# Shaping a nanobody against a HicB antitoxin

The surface covered by this nanobody ran across the target's strands, over neighboring loops and onto an acidic helix, mixing aromatic side chains with carboxylates. The target was a HicB family antitoxin from a Paenibacillus type II toxin-antitoxin system. All structures and binding effects described here were predicted, not measured.

Target sequence: MQKDIEYYMSLNYTYRFQYVTNDPNYPQGYYFGSFEELDGCHTDAPTVEQLLTDLEEVKRDWLETKLEMGFPVPEPKR

Starting nanobody: QVQLVESGGGSVQAGGSLRLSCAASGVPVSAYQMGWFRQAPGKQREFVAAIFGRGGFTYYADSVKGRFTITRDNAKNTMYLQMDSLKPEDTAVYYCNALVRDDYGDKTDYWGQGTQVTVSS

Predicted complex (target, then binder):
């Protein structure tokens, strides 16, 4: 069975979320999110809804890059 | 190894326009929170504008809304600040900033060396 981009996109990777309020240079606050299993796969956004949308896009980009380069792609543990 | 280099500063009369550039290396401008700050003599550095995340949403300080536009060109790894309808109050050294976070959200700020903008009456 070939593991392609859609296989990995269907896996339940673990989200990490953080609301940032203590940055005096950016007073409106914002959300930061990452995937626990995917090193360097993170972004920020003004709302949780936008963060989740953006995280799916960066996840796809991260996975596509790893697959194209032939690097190992981690899978979430059950 | 992160470097930010501002350019495009100068002198202009009130009502004029300037475009600042911030060329980044060592970080992709699309992956991190990028911003412009300014500091006038004798004042604290203040926020001007920011562009965030993959979606590129933007914030502006109230004092520049409608006059300044922040953009980025991901292919050139460069952020811009278009400044229109300049006022003498906009006179300051302008700094670009990158806020780099690790996977746990711990931040490191990187700053350029600044570019002077002077607006004459």
């Amino acid at each position: 069975m070939q593991k392609d981009i859609e296989y990995y996109m269907s896996l339940n990777y673990t989200y990490r979320f953080q609301y940032v309020t203590n940055d005096p240079n950016y007073p409106q606050g914002y959300y930061f999110g990452s995937f626990e299993e995917l090193d360097g796969c993170h972004t920020d956004a003004p709302t949780v809804e936008q963060l989740l949308t953006d995280l799916e896009e960066v996840k796809r980009d991260w996975l596509e890059t790893k697959l194209e380069m032939g690097f190992p792609v981690p899978e979430p543990k059950r | 190894q992160v470097q930010l280099v501002e350019s495009g500063g100068g002198s202009v009369q009130a009502g004029g326009s300037l475009r600042l550039s911030c060329a980044a290396s060592g970080v992709p401008v699309s992956a991190y929170q990028m911003g412009w700050f300014r500091q006038a003599p004798g004042k604290q550095r203040e926020f001007v504008a920011a562009i965030f995340g993959r979606g590129g949403f933007t914030y502006y300080a109230d004092s520049v809304k409608g006059r300044f536009t922040i953009t980025r060109d991901n292919a050139k790894n460069t952020m811009y600040l278009q400044m229109d309808s300049l006022k003498p109050e906009d006179t300051a050294v302008y700094y670009c900033n990158a806020l780099v976070r690790d996977d746990y959200g711990d931040k490191t700020d990187y700053w350029g060396q600044g570019t002077q903008v002077t607006v004459s009456s």

Numbering is sequential along each chain and follows no antibody scheme. Mutations always refer to the binder, and each trial was compared with the baseline, the best design up to that point.

Initially, the binder's Phe37, Phe47, Ala50 and Phe52 gathered around target Tyr26. Its CDR2 loop reached the helix, while CDR3 lay against the strands and adjoining loops.

## Trial 1

The CDR2 mutations p.Gly53Lys and p.Gly55Leu were computed to be unfavorable. Binder Gly53 had made a backbone hydrogen bond to target Asp44, and Gly55 had grazed target Asp54. The variant had no reliable docking arrangement. Two added side chains may have crowded the loop, and the pair was discarded.

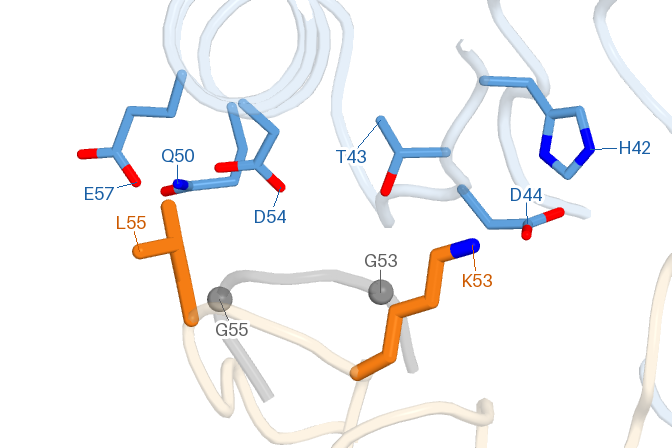
The mutations p.Gly53Lys and p.Gly55Leu are shown near target Asp44 and Asp54, with old side chains gray, new ones orange and target residues blue. In every panel, a dashed line is a polar contact in that particular model; only those that persist from model to model count as bonds in the text.

## Trial 2

Combining p.Gln33Phe with p.Arg54Leu gave a predicted gain. In CDR1, Phe33 gave up glutamine's hydrogen bond to target Tyr30 but packed against target Tyr26, Tyr30 and Asp44. Binder Leu54 lost arginine's salt bridges to target Glu57 and Asp61, resting instead on Asp54, Glu57 and Val58 of the helix. Binder Arg101 also gained a salt bridge to target Asp44.

Nonpolar packing may have outweighed the lost bonds, since exposed salt bridges compete with water and often contribute little. Both mutations entered the baseline.

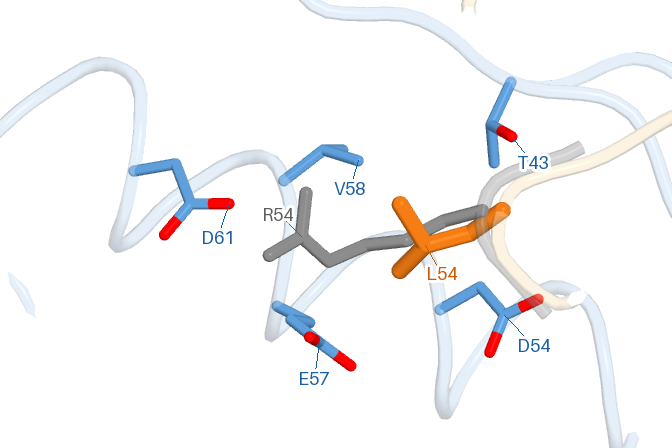
The p.Arg54Leu site is shown with target Asp54, Glu57, Val58 and Asp61.

## Trial 3

A large predicted loss followed p.Gly35Tyr and p.Leu54Asp. The backbone of binder Gly35 had hydrogen-bonded to target Tyr26, and Leu54 had lain against the helix. The variant could not be placed with confidence. Tyrosine may have been too bulky, while the new aspartate risked repulsion from target Asp54 and Glu57. Neither was kept.

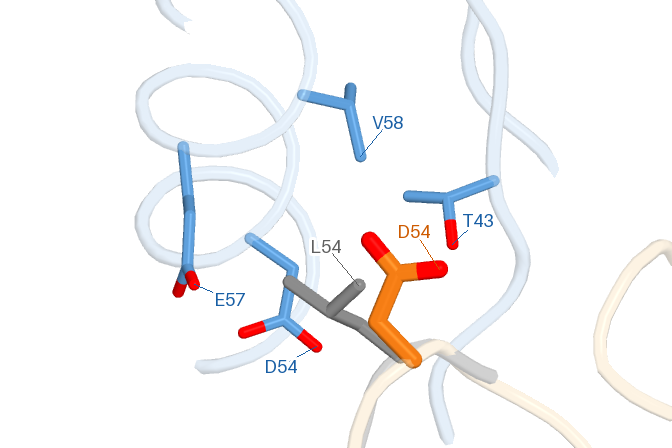
The p.Leu54Asp variant is overlaid on the earlier pose beside target Asp54, Glu57 and Val58.

## Trial 4

Together, p.Phe33Ile and p.Asp103Tyr were expected to help. Binder Ile33 kept the phenylalanine's packing partners. In CDR3, Asp103 had hydrogen-bonded to target Arg16, Ser34 and Gly40 but sat near the like charge of target Asp39. Tyr103 traded those bonds for neutral packing against Asp39 and Gly40, possibly easing repulsion.

Elsewhere, the backbones of binder Leu54 and Gly55 bonded to target Asp54, and binder Phe57 packed against it, while binder Asn97 lost its bond to target Tyr26. Both mutations were carried forward, their separate contributions unknown.

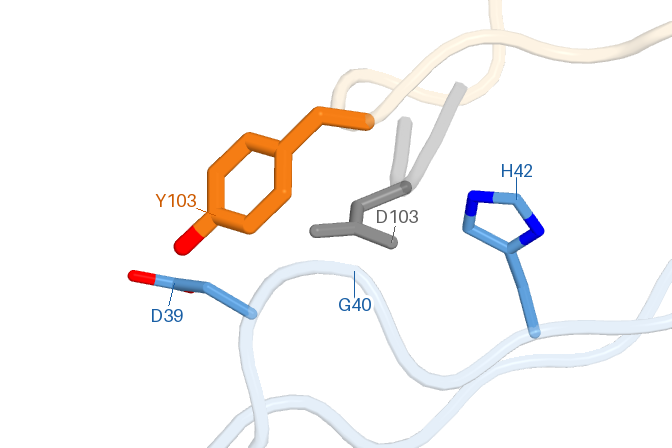
The p.Asp103Tyr site appears with target Asp39, Gly40 and His42, the old binder overlaid on the new pose.

## Trial 5

The set p.Gly55Leu, p.Tyr59Val and p.Leu99Lys was computed to be strongly unfavorable. Binder Leu55 packed on target Thr53, Asp54 and Glu57, without glycine's backbone bond. Val59 kept tyrosine's contact with target Pro46 but lost its hydrogen bonds to target Gln28 and Gly29.

Binder Leu99 had only brushed the target, whereas Lys99 formed a salt bridge with target Asp23 and leaned on Tyr26. Stripping water from a charge beside that ring may have cost more than the bridge repaid. The baseline stood.

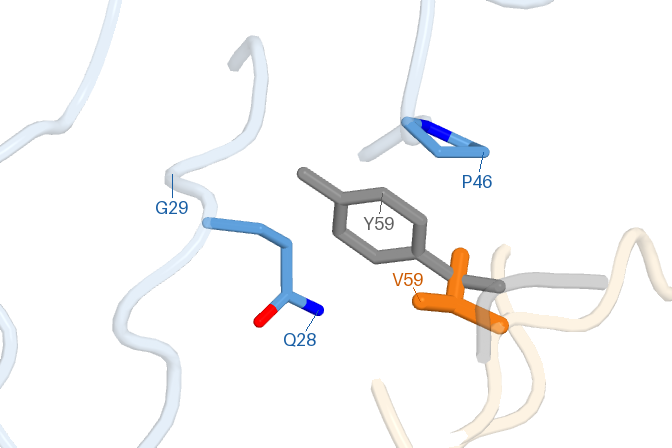
The p.Tyr59Val site is drawn with target Gln28, Gly29 and Pro46.

## Trial 6

Introducing p.Phe52Asp, p.Tyr59Pro and p.Asp109Thr was expected to hurt badly. Binder Phe52 had covered target Tyr30, Asp44, Ala45 and Pro46, Tyr59 had bonded to target Gln28 and Gly29, and Asp109 had skimmed target Asn25. No dependable complex emerged. Replacing a ring with a carboxylate beside target Asp44 was one plausible cause, and backbone strain from proline another. All were dropped.

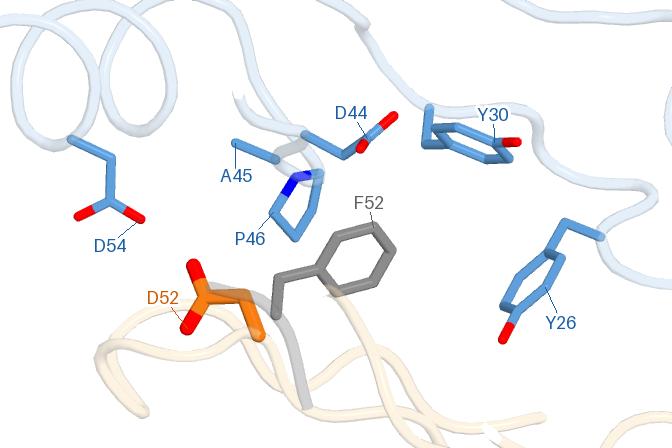
The p.Phe52Asp variant is laid onto the earlier pose among target Tyr30, Asp44, Ala45 and Pro46.

## Trial 7

The pair p.Phe52Tyr and p.Gly55Asp produced a large predicted loss and was rejected. The binding geometry became uncertain. Tyrosine preserved the ring at binder position 52, but its hydroxyl may have lacked room or a partner. Aspartate at binder position 55 would have brought negative charge toward target Asp54, where glycine had made a backbone bond.

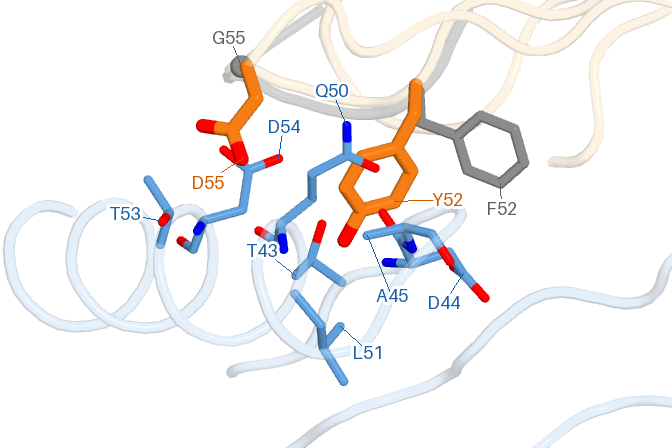
The variant with p.Phe52Tyr and p.Gly55Asp is overlaid on the earlier pose near target Asp44, Ala45 and Asp54.

## Trial 8

The combination of p.Pro28Thr, p.Gly55Leu and p.Tyr59Val was computed to be favorable and became the baseline. Binder position 28 made no lasting target contact before or after. Leu55 packed along target Thr53, Asp54 and Glu57, this time preserving the backbone bond to Asp54. Val59 again retained only target Pro46, while binder Phe52 gained contact with target Tyr26.

Trial 5 had shared the mutations at 55 and 59, so Lys99 became the likeliest source of that loss, although an indirect benefit from Thr28 remained possible.

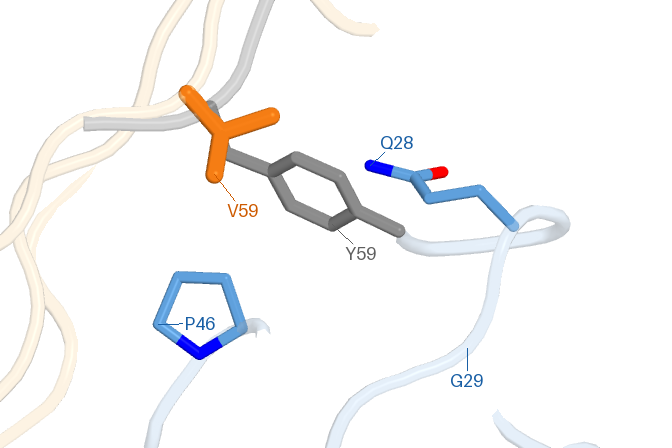
Target Gln28, Gly29 and Pro46 are shown around p.Tyr59Val.

## Trial 9

With p.Phe52Arg, p.Val59Tyr and p.Tyr103Asp, the predicted loss was severe. No trustworthy pose remained to show what replaced the binder's packing on target Pro46, Asp39 and Gly40. Tyr59 and Asp103 had both appeared in earlier baselines, so suspicion fell on Arg52, whose flexible, charged side chain probably substituted poorly for a ring. The baseline was retained.

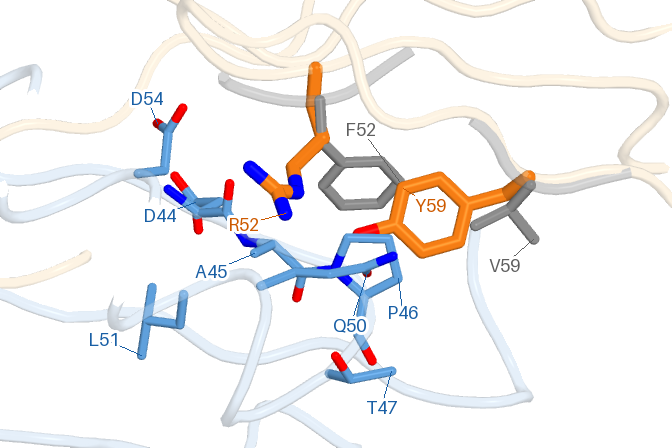
The variant with p.Phe52Arg and p.Val59Tyr is placed on the earlier pose beside target Asp44, Ala45 and Pro46.

## Trial 10

The CDR3 mutations p.Asp102Tyr, p.Tyr103Arg and p.Asp109Glu were expected to hurt considerably. Binder Asp102 had made a backbone bond to target His42, Tyr103 had rested on target Asp39 and Gly40, and Asp109 had sat near the like-charged target Asp23. The variant's placement was unresolved. Bulk at 102 may have displaced the loop, and glutamate left the negative charge at 109. None was adopted.

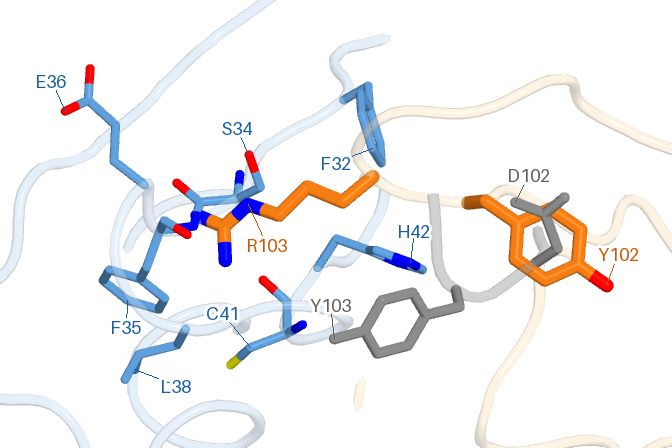
The variant with p.Asp102Tyr and p.Tyr103Arg is overlaid on the earlier pose near target Phe32, Ser34 and His42.

## Trial 11

Pairing p.Ile33Pro with p.Tyr103Asp was computed to be roughly neutral. Binder Pro33 touched target Asp44 but lost Tyr26 and Tyr30, and binder Leu99 picked up the Tyr30 contact. Asp103 no longer packed on target Asp39, but lay against Gly40 with a backbone-to-backbone hydrogen bond. These adjustments may have offset the losses, suggesting that neither Ile33 nor Tyr103 was indispensable. The baseline stayed unchanged.

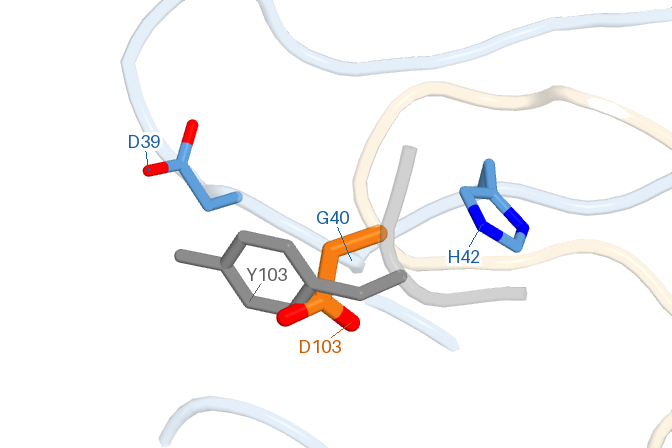
The p.Tyr103Asp site is drawn beside target Asp39, Gly40 and His42.

## Trial 12

A steep predicted loss accompanied p.Phe52Ala, p.Gly53Phe and p.Asp109Asn, and the set was discarded. No credible bound position was found. Alanine removed the binder's ring at 52, and the new ring at 53 may not have fitted where glycine had just reached target Thr43, Asp44 and Asp54. Any benefit from removing a charge near target Asp23 was hidden.

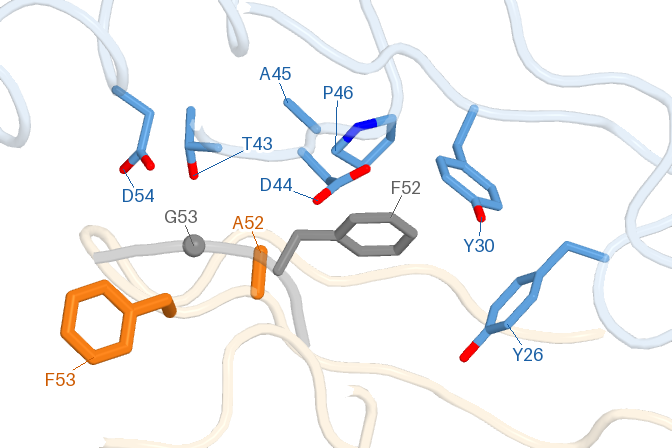
The variant with p.Phe52Ala and p.Gly53Phe is laid onto the earlier pose near target Tyr30, Thr43 and Asp44.

## Trial 13

The mutations p.Phe52Gly, p.Gly53Phe and p.Tyr103Leu were computed to be highly unfavorable. Docking was again indeterminate, so leucine's fit against target Asp39 and Gly40 could not be judged. As in trial 12, moving the binder's ring along by one residue probably left a gap at 52 and crowding at 53. The baseline held.

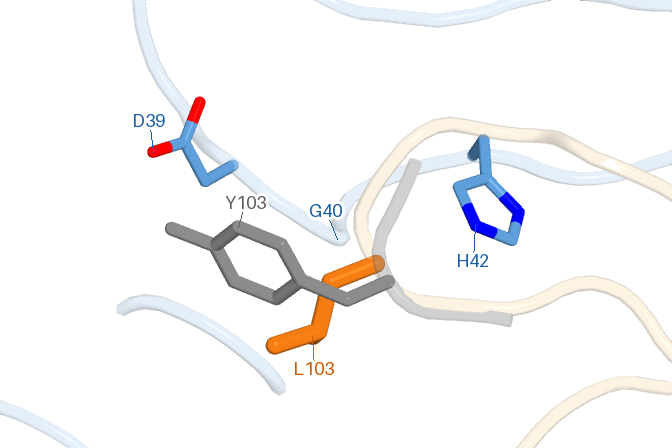
The p.Tyr103Leu site is shown with target Asp39, Gly40 and His42.

## Trial 14

Together, p.Phe57Tyr, p.Tyr103Asn and p.Lys107Thr were expected to hurt substantially. Binder Tyr57 kept target Pro46 and Gln50 but lost Thr53 and Asp54. Asn103 hydrogen-bonded to target Asp39, while Thr107 gave up lysine's salt bridge to target Asp23 and hydrogen bond to Tyr30.

Binder Phe52 also lost target Tyr26, and Asp102 lost its bond to target His42. New contacts from binder Leu99 and Arg101 apparently did not compensate, and the set was rejected.

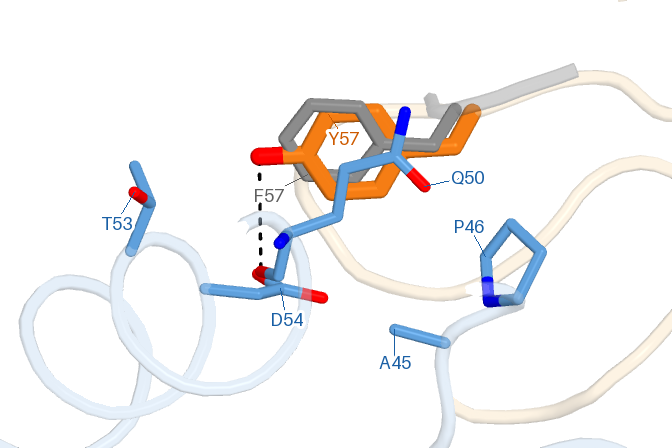
The p.Phe57Tyr site appears with target Pro46, Gln50, Thr53 and Asp54.

## Trial 15

The mutations p.Leu55Asn and p.Phe57Ser brought a predicted loss. Binder Asn55 touched target Gln50 and hydrogen-bonded to Asp54, but lacked leucine's packing on Thr53, Asp54 and Glu57. Ser57 reached only target Pro46, and binder Leu54 lost its backbone bond. These small polar side chains probably covered the helix too thinly, and neither was kept.

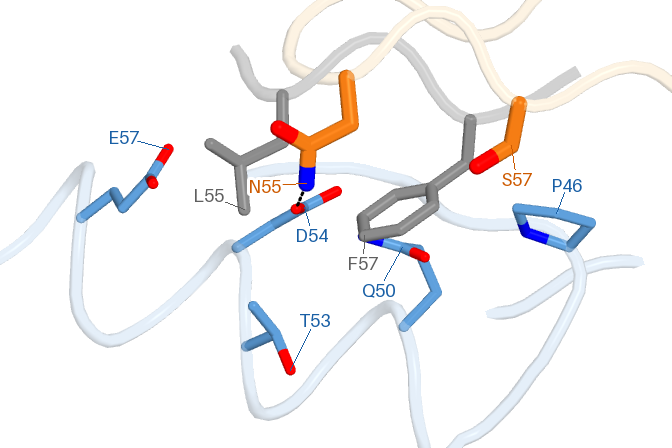
The mutations p.Leu55Asn and p.Phe57Ser are drawn with target Pro46, Gln50, Thr53, Asp54 and Glu57.

## Trial 16

Combining p.Leu54Asn, p.Phe57His and p.Asp109Ile was computed to be very unfavorable. Binder Asn54 only grazed target Glu57, Val58 and Asp61. His57 hydrogen-bonded to target Gln50 and Asp54 but no longer packed on Thr53 or Asp54, and the backbone bonds from binder positions 54 and 55 disappeared. Ile109 removed a charge near target Asp23 but made little contact. Polar bonds again seemed a poor exchange for packing, and the baseline stood.

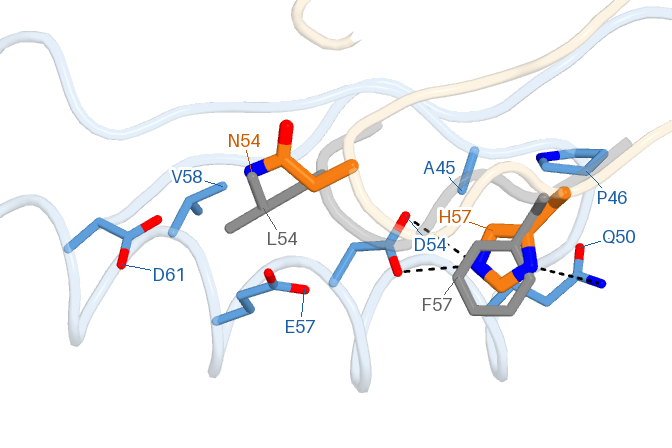
The mutations p.Leu54Asn and p.Phe57His are shown with target Gln50, Asp54, Glu57 and Val58.

## What the target favored

The best design came from trial 8 and was predicted to be far better than the start, with a confidently modelled interface. It carried p.Pro28Thr, p.Gln33Ile, p.Arg54Leu, p.Gly55Leu, p.Tyr59Val and p.Asp103Tyr.

Final nanobody: QVQLVESGGGSVQAGGSLRLSCAASGVTVSAYIMGWFRQAPGKQREFVAAIFGLLGFTVYADSVKGRFTITRDNAKNTMYLQMDSLKPEDTAVYYCNALVRDYYGDKTDYWGQGTQVTVSS

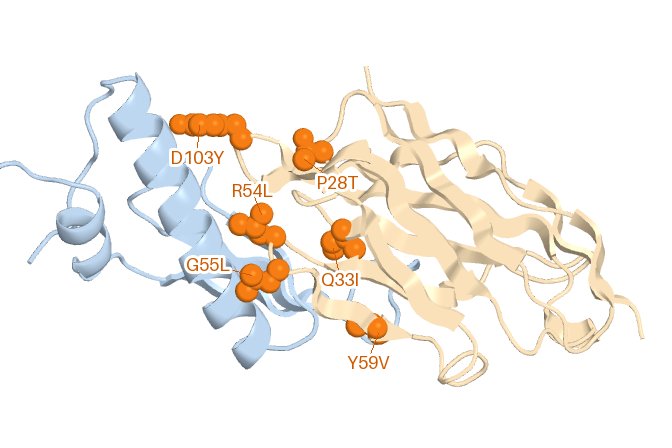
The whole final complex shows the target in pale blue, the binder in pale orange and side chains that differ from the start as orange spheres.

The predictions favored nonpolar coverage of the target's helix, despite its acidity, with leucines at binder positions 54 and 55 and phenylalanine at 57. They also favored binder Phe52 spanning target Tyr26, Tyr30 and Asp44 through Pro46, with glycine beside it at 53. Every variant that replaced either residue lacked a convincing pose, although each carried other mutations too.

Binder Ile33, Phe37, Phe47 and Ala50 enclosed target Tyr26. Positive charge suited particular sites, with binder Arg101 paired to target Asp44 and Lys107 to target Asp23, while the backbone of binder Asp102 held target His42. Binder positions 33, 59 and 103 appeared more tolerant.

The predictions argued against bulk at binder positions 35 and 53, lysine at 99, carboxylates facing the acidic helix, and giving up CDR2 packing for polar contacts. Because mutations were always tried in combination, these preferences remained inferences.